# Reshaping a nanobody against holo-[acyl-carrier-protein] synthase

The target is holo-[acyl-carrier-protein] synthase from a candidate division Zixibacteria bacterium: MNEENLQSSFFEKNVSLGVDIESIERFKEMISRFKRSTLKRIYTETELKYCFSKINPAPSLAARFAFKEAAFKALSPLGERIYHRQVEINNSSSGAPQARFVSEELNSKYLLKVTLSHSRHDAIAFVAAIKRDDS

The starting binder is a 117-residue nanobody: QVQLVESGGGLVQSGDSLRLSCTASGRISNFYSVGWYRQAPGKRRELVADIFSNGGRYYADSVKGRFTISRDNTKDTVYLQMNSLKPEDTAVYYCNALSLRQFASYWGKGTQVTVSS

Structure prediction before any mutation:
């Protein structure tokens, strides 16, 4: 096996992608019907604090739900099943979204990269999950 | 409307095990998640375990390693296996099913778990 085949094999085994798209209108209705305790089943407190600091929290909530679904899809082929509150988006000082696990154990096993976008009607998240080398 | 019926509670000694069951009148697989909350007297109700339609599982730190949540879709039932029970696990345990299609959650009536020292 040459060097290019070894690098390709690493990528196939250790890098996985996920995408998800969510209707923002659905999240407007979710906000109107659910108590804070119900939302905590889906979102971390950090995420709720950020999203509800917005005049209209629905786009941010939809994007983070899309992120959690995309992260699940990306991690499953790598052998990791997550629940939605295990992953979160924190915004850097520049405002850029940064994906992480809540658990430092999982952060040591995987690197998550995220990008988000939304239109007036939909939010989309794209996630790359990268399995780290054993330490 | 979905009905949830909990069973399996009781009085046990510290270190014992119990298995709680939550049976739904509808298809359990259609929910976003089904979870177990508990409420001790004078305390806030807390989520202790949750199982998601995608297969993910959540456990509160106070029960990790001792409690296991599982689902049997053919019986429309979610289980909470509680091992190494402690007096602080004494509470009424409630099942809750969360539907994102209906934007609603459904509560069972609860089952008492009492752990004596």
């Amino acid at each position: 096996m040459n060097e290019e085949n070894l690098q390709s094999s690493f990528f196939e085994k250790n890098v996985s992608l996920g995408v998800d798209i969510e209707s923002i209108e659905r999240f407007k209705e979710m906000i109107s019907r659910f108590k804070r305790s119900t939302l905590k089943r889906i979102y971390t407190e950090t995420e709720l604090k950020y999203c509800f600091s917005k005049i209209n929290p629905a786009p941010s909530l939809a994007a983070r739900f899309a992120f959690k679904e995309a992260a699940f899809k990306a991690l499953s082929p790598l052998g990791e099943r997550i629940y939605h509150r295990q992953v979160e988006i924190n915004n850097s000082s520049s405002g850029a979204p940064q994906a992480r696990f809540v658990s430092e154990e999982l952060n040591s096993k995987y690197l998550l990269k995220v990008t988000l976008s939304h239109s007036r009607h939909d939010a989309i998240a794209f996630v790359a999950a990268i399995k780290r080398d054993d330490s | 409307q979905v009905q949830l019926v909990e069973s399996g509670g009781g009085l046990v000694q510290s270190g014992d095990s119990l298995r709680l069951s939550c049976t739904a009148s509808g298809r359990i697989s259609n929910f976003y998640s089904v979870g177990w909350y508990r409420q001790a007297p004078g305390k806030r109700r807390e989520l202790v375990a949750d199982i998601f339609s995608n297969g993910g599982r959540y456990y509160a730190d106070s029960v990790k390693g001792r409690f296991t949540i599982s689902r049997d879709n053919t019986k429309d039932t979610v289980y909470l296996q509680m091992n190494s029970l402690k007096p602080e696990d004494t509470a009424v345990y409630y099942c809750n099913a969360l539907s994102l299609r209906q934007f609603a959650s459904y509560w069972g009536k609860g089952t008492q778990v009492t752990v004596s020292s």

The target site combines a helical surface, including R26, M30, R33, F34, T38, R41, I42 and F65, with a loop spanning R81 to R85. Numbering is sequential along each chain and follows no antibody scheme. The structures and binding effects described here, however plausible, are computed rather than measured.

## The helical surface

Problem: What's the likely effect of D50E/L98R?

Solution: Likely a large loss in binding. In the starting design, D50 forms a salt bridge with target R41, while L98 rests against target F34, T38 and R41. The mutant cannot be placed reliably on the target. An arginine beside R41 may be repelled, and the longer glutamate may fit poorly.

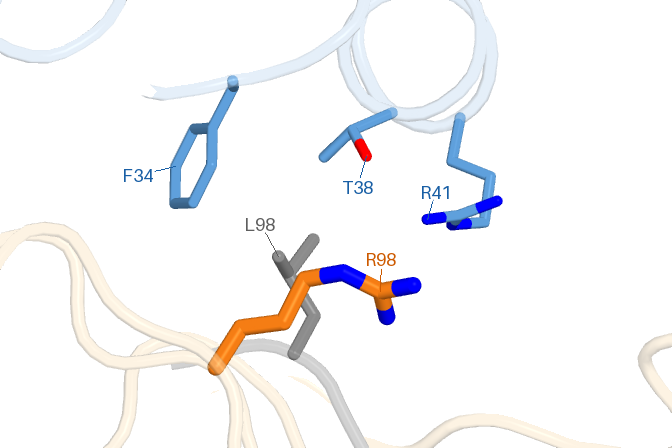
L98R is shown with the old side chain gray, the new one orange, and target F34, T38 and R41 blue. The close-ups each come from a single predicted structure, whose polar contacts are dashed; the text follows the consensus of the predictions, so the two can differ.

Problem: Were the binder to carry Y32P/L98P, how would it fare?

Solution: Likely far worse than the starting design. Binder Y32 lies against target I42, F65 and H84 and hydrogen-bonds to the histidine, but the mutant yields no trustworthy bound structure. Prolines remove the tyrosine ring and the leucine's bulk, and may also distort the backbone.

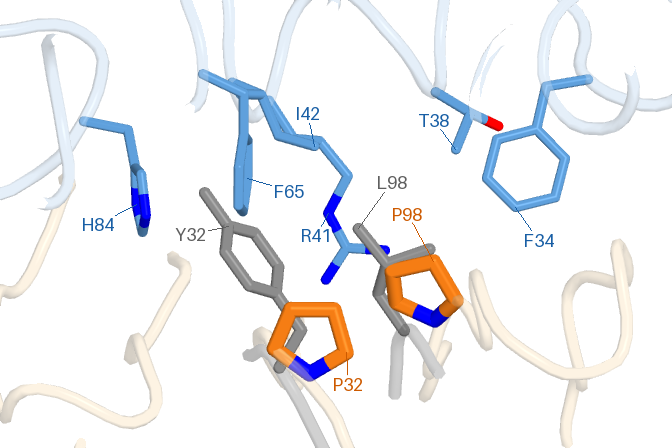
Y32P and L98P are shown with target F34, T38, R41, I42, F65 and H84.

Problem: How is binding affected by L100Y/Q102K?

Solution: Negatively, by prediction. Binder L100 nestles against target F34 and F65, whereas tyrosine meets target R26 instead. Lysine loses the faint contact Q102 makes with target R33. Leaving the aromatic patch is a plausible cost.

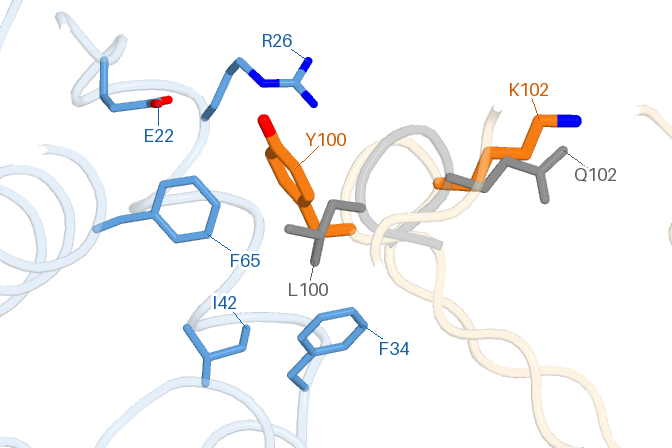
L100Y and Q102K appear beside target E22, R26, F34, I42 and F65.

Problem: Is L100W/A104P affinity-enhancing, affinity-reducing or affinity-neutral?

Solution: It is predicted to reduce affinity. Tryptophan keeps target F65 and reaches R26, F27, M30 and I42, while proline settles against target F34, which A104 only grazes. Like tyrosine, tryptophan gives up the leucine's contact with F34, suggesting that large rings sit poorly here despite their reach.

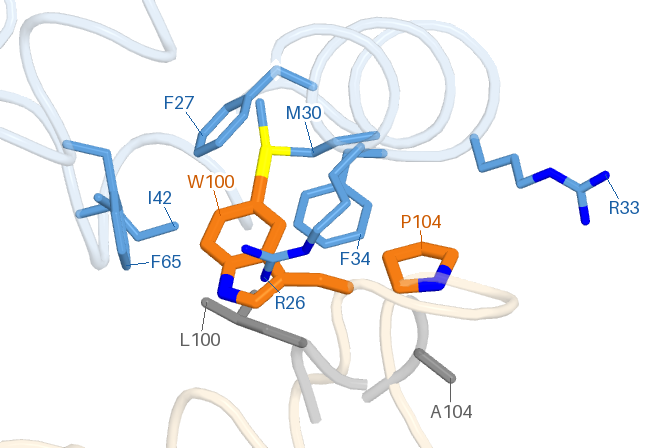
L100W and A104P are drawn with target R26, F27, M30, R33, F34, I42 and F65.

## Target Y83 and R41

Problem: Is G56A/S105E an upgrade over the starting design?

Solution: Yes, a predicted upgrade, and it becomes the best design so far. Alanine sets a methyl group against target Y83, which glycine hardly reaches. S105 has no lasting contact, but glutamate hydrogen-bonds to target T38 and pairs its charge with R41. Binder Q102 also gains a backbone hydrogen bond to target R33. Either substitution could account for the gain.

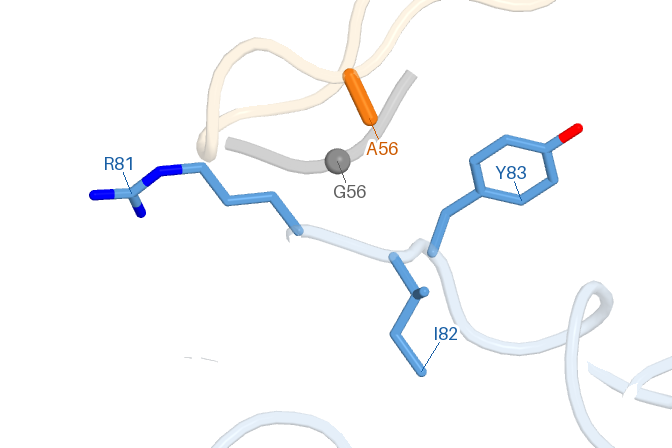
G56A is shown beside target R81, I82 and Y83.

Problem: What's the likely effect of adding F52A/A104L?

Solution: Likely a loss in binding. Alanine still meets target Y83, as phenylalanine does, and position 104 still only skims target F34. Binder Y32 and D50 pick up contacts with Y83, but Q102 loses its bond to target R33. That loss or the smaller surface at 52 may be responsible.

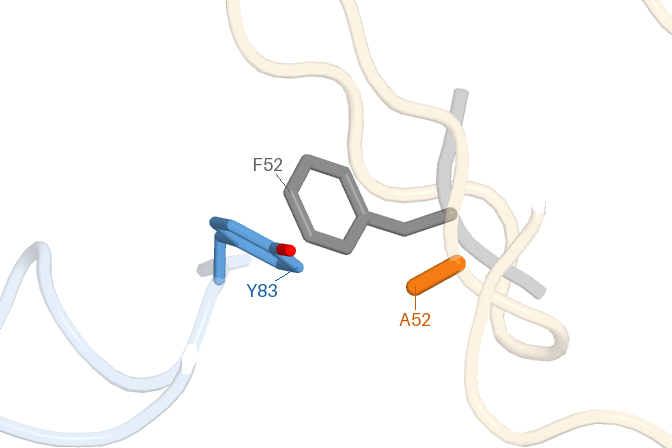
F52A is shown beside target Y83.

Problem: With S33G/F52Y, how would the binder compare with the best design so far?

Solution: Likely on par, so neither substitution is kept. Glycine's backbone takes over the serine's hydrogen bond to target R41. Tyrosine preserves the contact with target Y83 and adds a hydrogen bond to R85, but binder E105 loses its salt bridge. These changes may cancel.

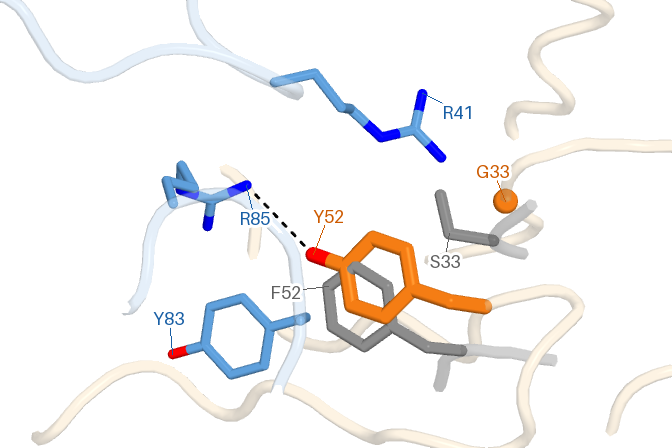
S33G and F52Y appear with target R41, Y83 and R85.

Problem: How does binding respond to Y32H/F52L?

Solution: Very negatively, as modelled. Histidine retains a hydrogen bond to target H84 and meets F65, but lacks the tyrosine's packing against H84 and bond to its backbone. Leucine keeps target Y83 and adds H84, while binder N54 loses its hydrogen bond to the backbone of target I82. Looser anchoring to the loop's backbone may contribute.

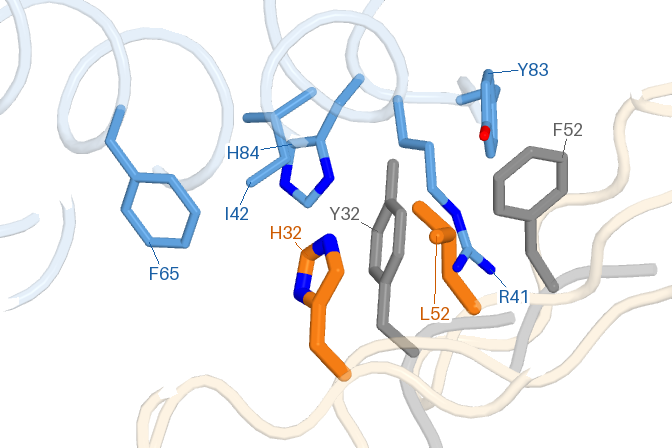
Y32H and F52L are drawn with target R41, I42, F65, Y83 and H84.

## CDR3 along target M30 to F34

Problem: Does L98A/F103L enhance affinity, reduce it or leave it alone?

Solution: It is expected to reduce affinity sharply. Alanine loses the leucine's contacts with target F34 and T38 and scarcely reaches R41. At 103, leucine keeps target M30 and R33 but trades R26 and F34 for E29. A gap left at 98 is a plausible cause, though no mutant changes that position alone.

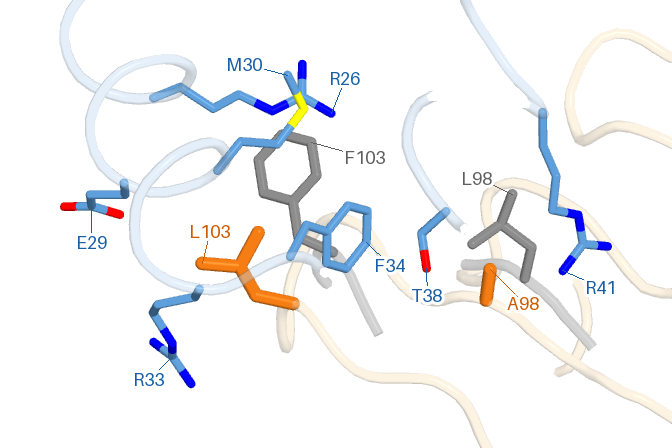
L98A and F103L are shown with target R26, E29, M30, R33, F34, T38 and R41.

Problem: Is F52V/F103Y an upgrade over the best design so far?

Solution: No, it is a predicted sideways move and is not kept. Valine maintains contact with target Y83, so a ring at 52 seems dispensable here. Tyrosine exchanges target F34 for E29. Binder D50 gains a hydrogen bond to Y83, perhaps offsetting those lost by binder N54 and Q102.

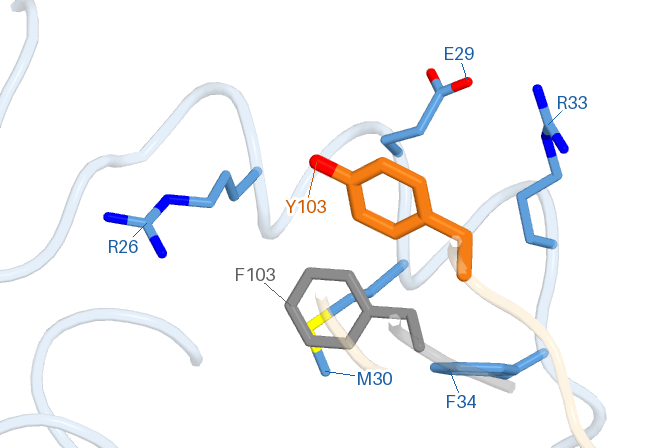
F103Y appears beside target R26, E29, M30, R33 and F34.

Problem: What's the likely effect of S33A/F103V?

Solution: Likely a gain in binding, and both substitutions are carried forward. Alanine gives up the serine's hydrogen bond to target R41. Valine keeps target M30, R33 and F34, swaps R26 for E29, and bonds to R33 through its own backbone. Binder L100 also reaches M30. The compact valine may let CDR3 sit closer, although alanine could share the credit.

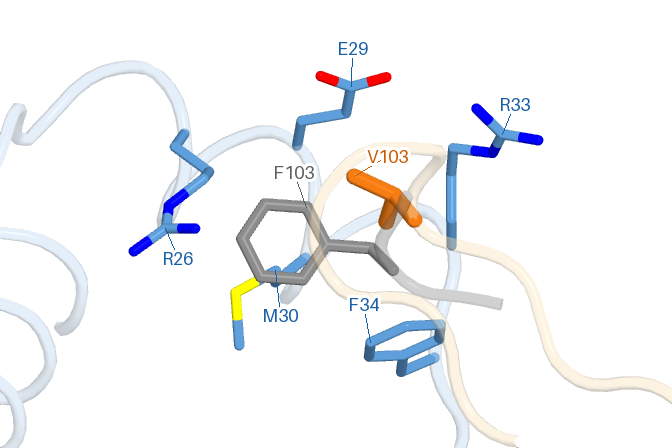
F103V is drawn with target R26, E29, M30, R33 and F34.

## The target loop and neighbouring helices

Problem: Were the binder to carry A56L/Y58K, how would it fare?

Solution: Likely on par with the best design so far, which stays. Leucine touches target R81, I82 and Y83, just as alanine now does. Lysine preserves the tyrosine's contact with Y83 but brings a positive charge near target R85. A new hydrogen bond from binder Y37 to target R41 may offset any repulsion.

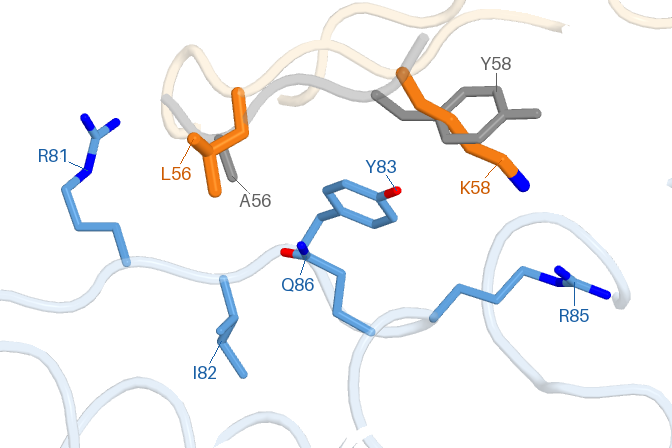
A56L and Y58K are shown with target R81, I82, Y83, R85 and Q86.

Problem: How is binding affected by Y32V/S99D?

Solution: Positively, by prediction, making this the best design so far. Valine only brushes target H84, losing the tyrosine's hydrogen bond and its contacts with I42 and F65. Aspartate, like serine, hardly meets target F34. These contacts do not explain the gain. It may be indirect, since binder F52 now reaches H84 and binder L98 reaches I42.

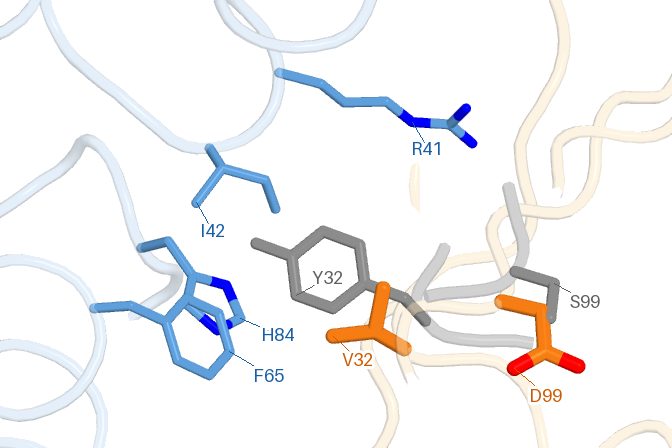
Y32V and S99D appear with target R41, I42, F65 and H84.

Problem: Is F52L/Y58S affinity-enhancing, affinity-reducing or affinity-neutral?

Solution: Strongly affinity-reducing, as computed. F52 covers target Y83 and H84, and Y58 covers target Y83 and R85, whereas their replacements make only glancing contacts. Binder A56 also slips off target R81 and I82. Removing both rings probably leaves the target loop too little to rest against.

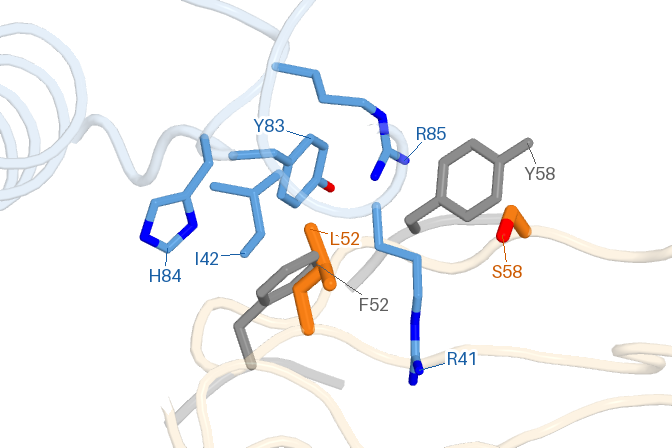
F52L and Y58S are drawn with target R41, I42, Y83, H84 and R85.

Problem: Is D50Y/R101W an upgrade over the best design so far?

Solution: No, it is a large predicted downgrade. Tyrosine touches and hydrogen-bonds to target R41 but cannot reproduce the aspartate's salt bridge. Tryptophan lies against target R26, which the arginine only skims, and binder E105 loses its hydrogen bond to target T38. The missing charge pair may outweigh the added packing.

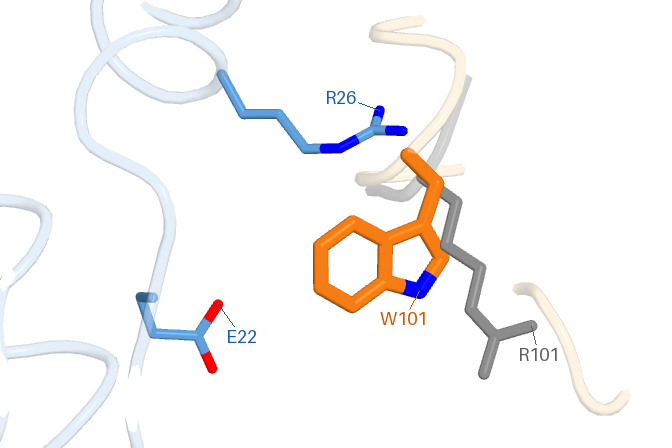
R101W is shown beside target E22 and R26.

## The whole interface

The best design overall carries Y32V/S33A/G56A/S99D/F103V/S105E and is predicted to bind far better than the start, with a confidently modelled interface: QVQLVESGGGLVQSGDSLRLSCTASGRISNFVAVGWYRQAPGKRRELVADIFSNGARYYADSVKGRFTISRDNTKDTVYLQMNSLKPEDTAVYYCNALDLRQVAEYWGKGTQVTVSS

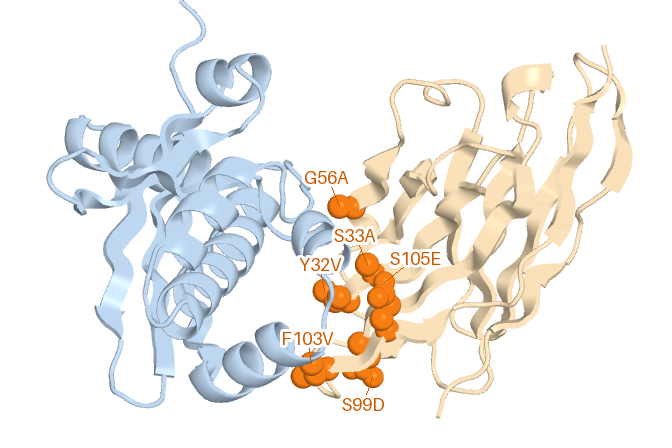
The final complex shows the target in pale blue and the binder in pale orange, with substituted side chains as orange spheres.

The predictions favor acidic partners for target R41, supplied by binder D50 and E105, with a hydrogen bond from N96 and packing from Y37. On the hydrophobic surface formed by target M30, F34, I42 and F65, they favor moderate aliphatic side chains: leucine at binder positions 98 and 100, and valine at 103. The backbones of binder Q102 and V103 hold target R33.

Along the target loop, the favored design surrounds Y83 with binder F52, A56 and Y58, while N54 supplies hydrogen bonds. Tyrosine or valine at 52, leucine at 56 and lysine at 58 appear tolerable in the pairs tested, and small nonpolar residues suit binder positions 32 and 33.

Because every substitution comes paired, the cautions are inferences. The predictions argue against losing the charge at binder position 50, placing large rings at 100, stripping the rings from 52 and 58 together, and replacing L98 with a charged residue, a tiny one or proline.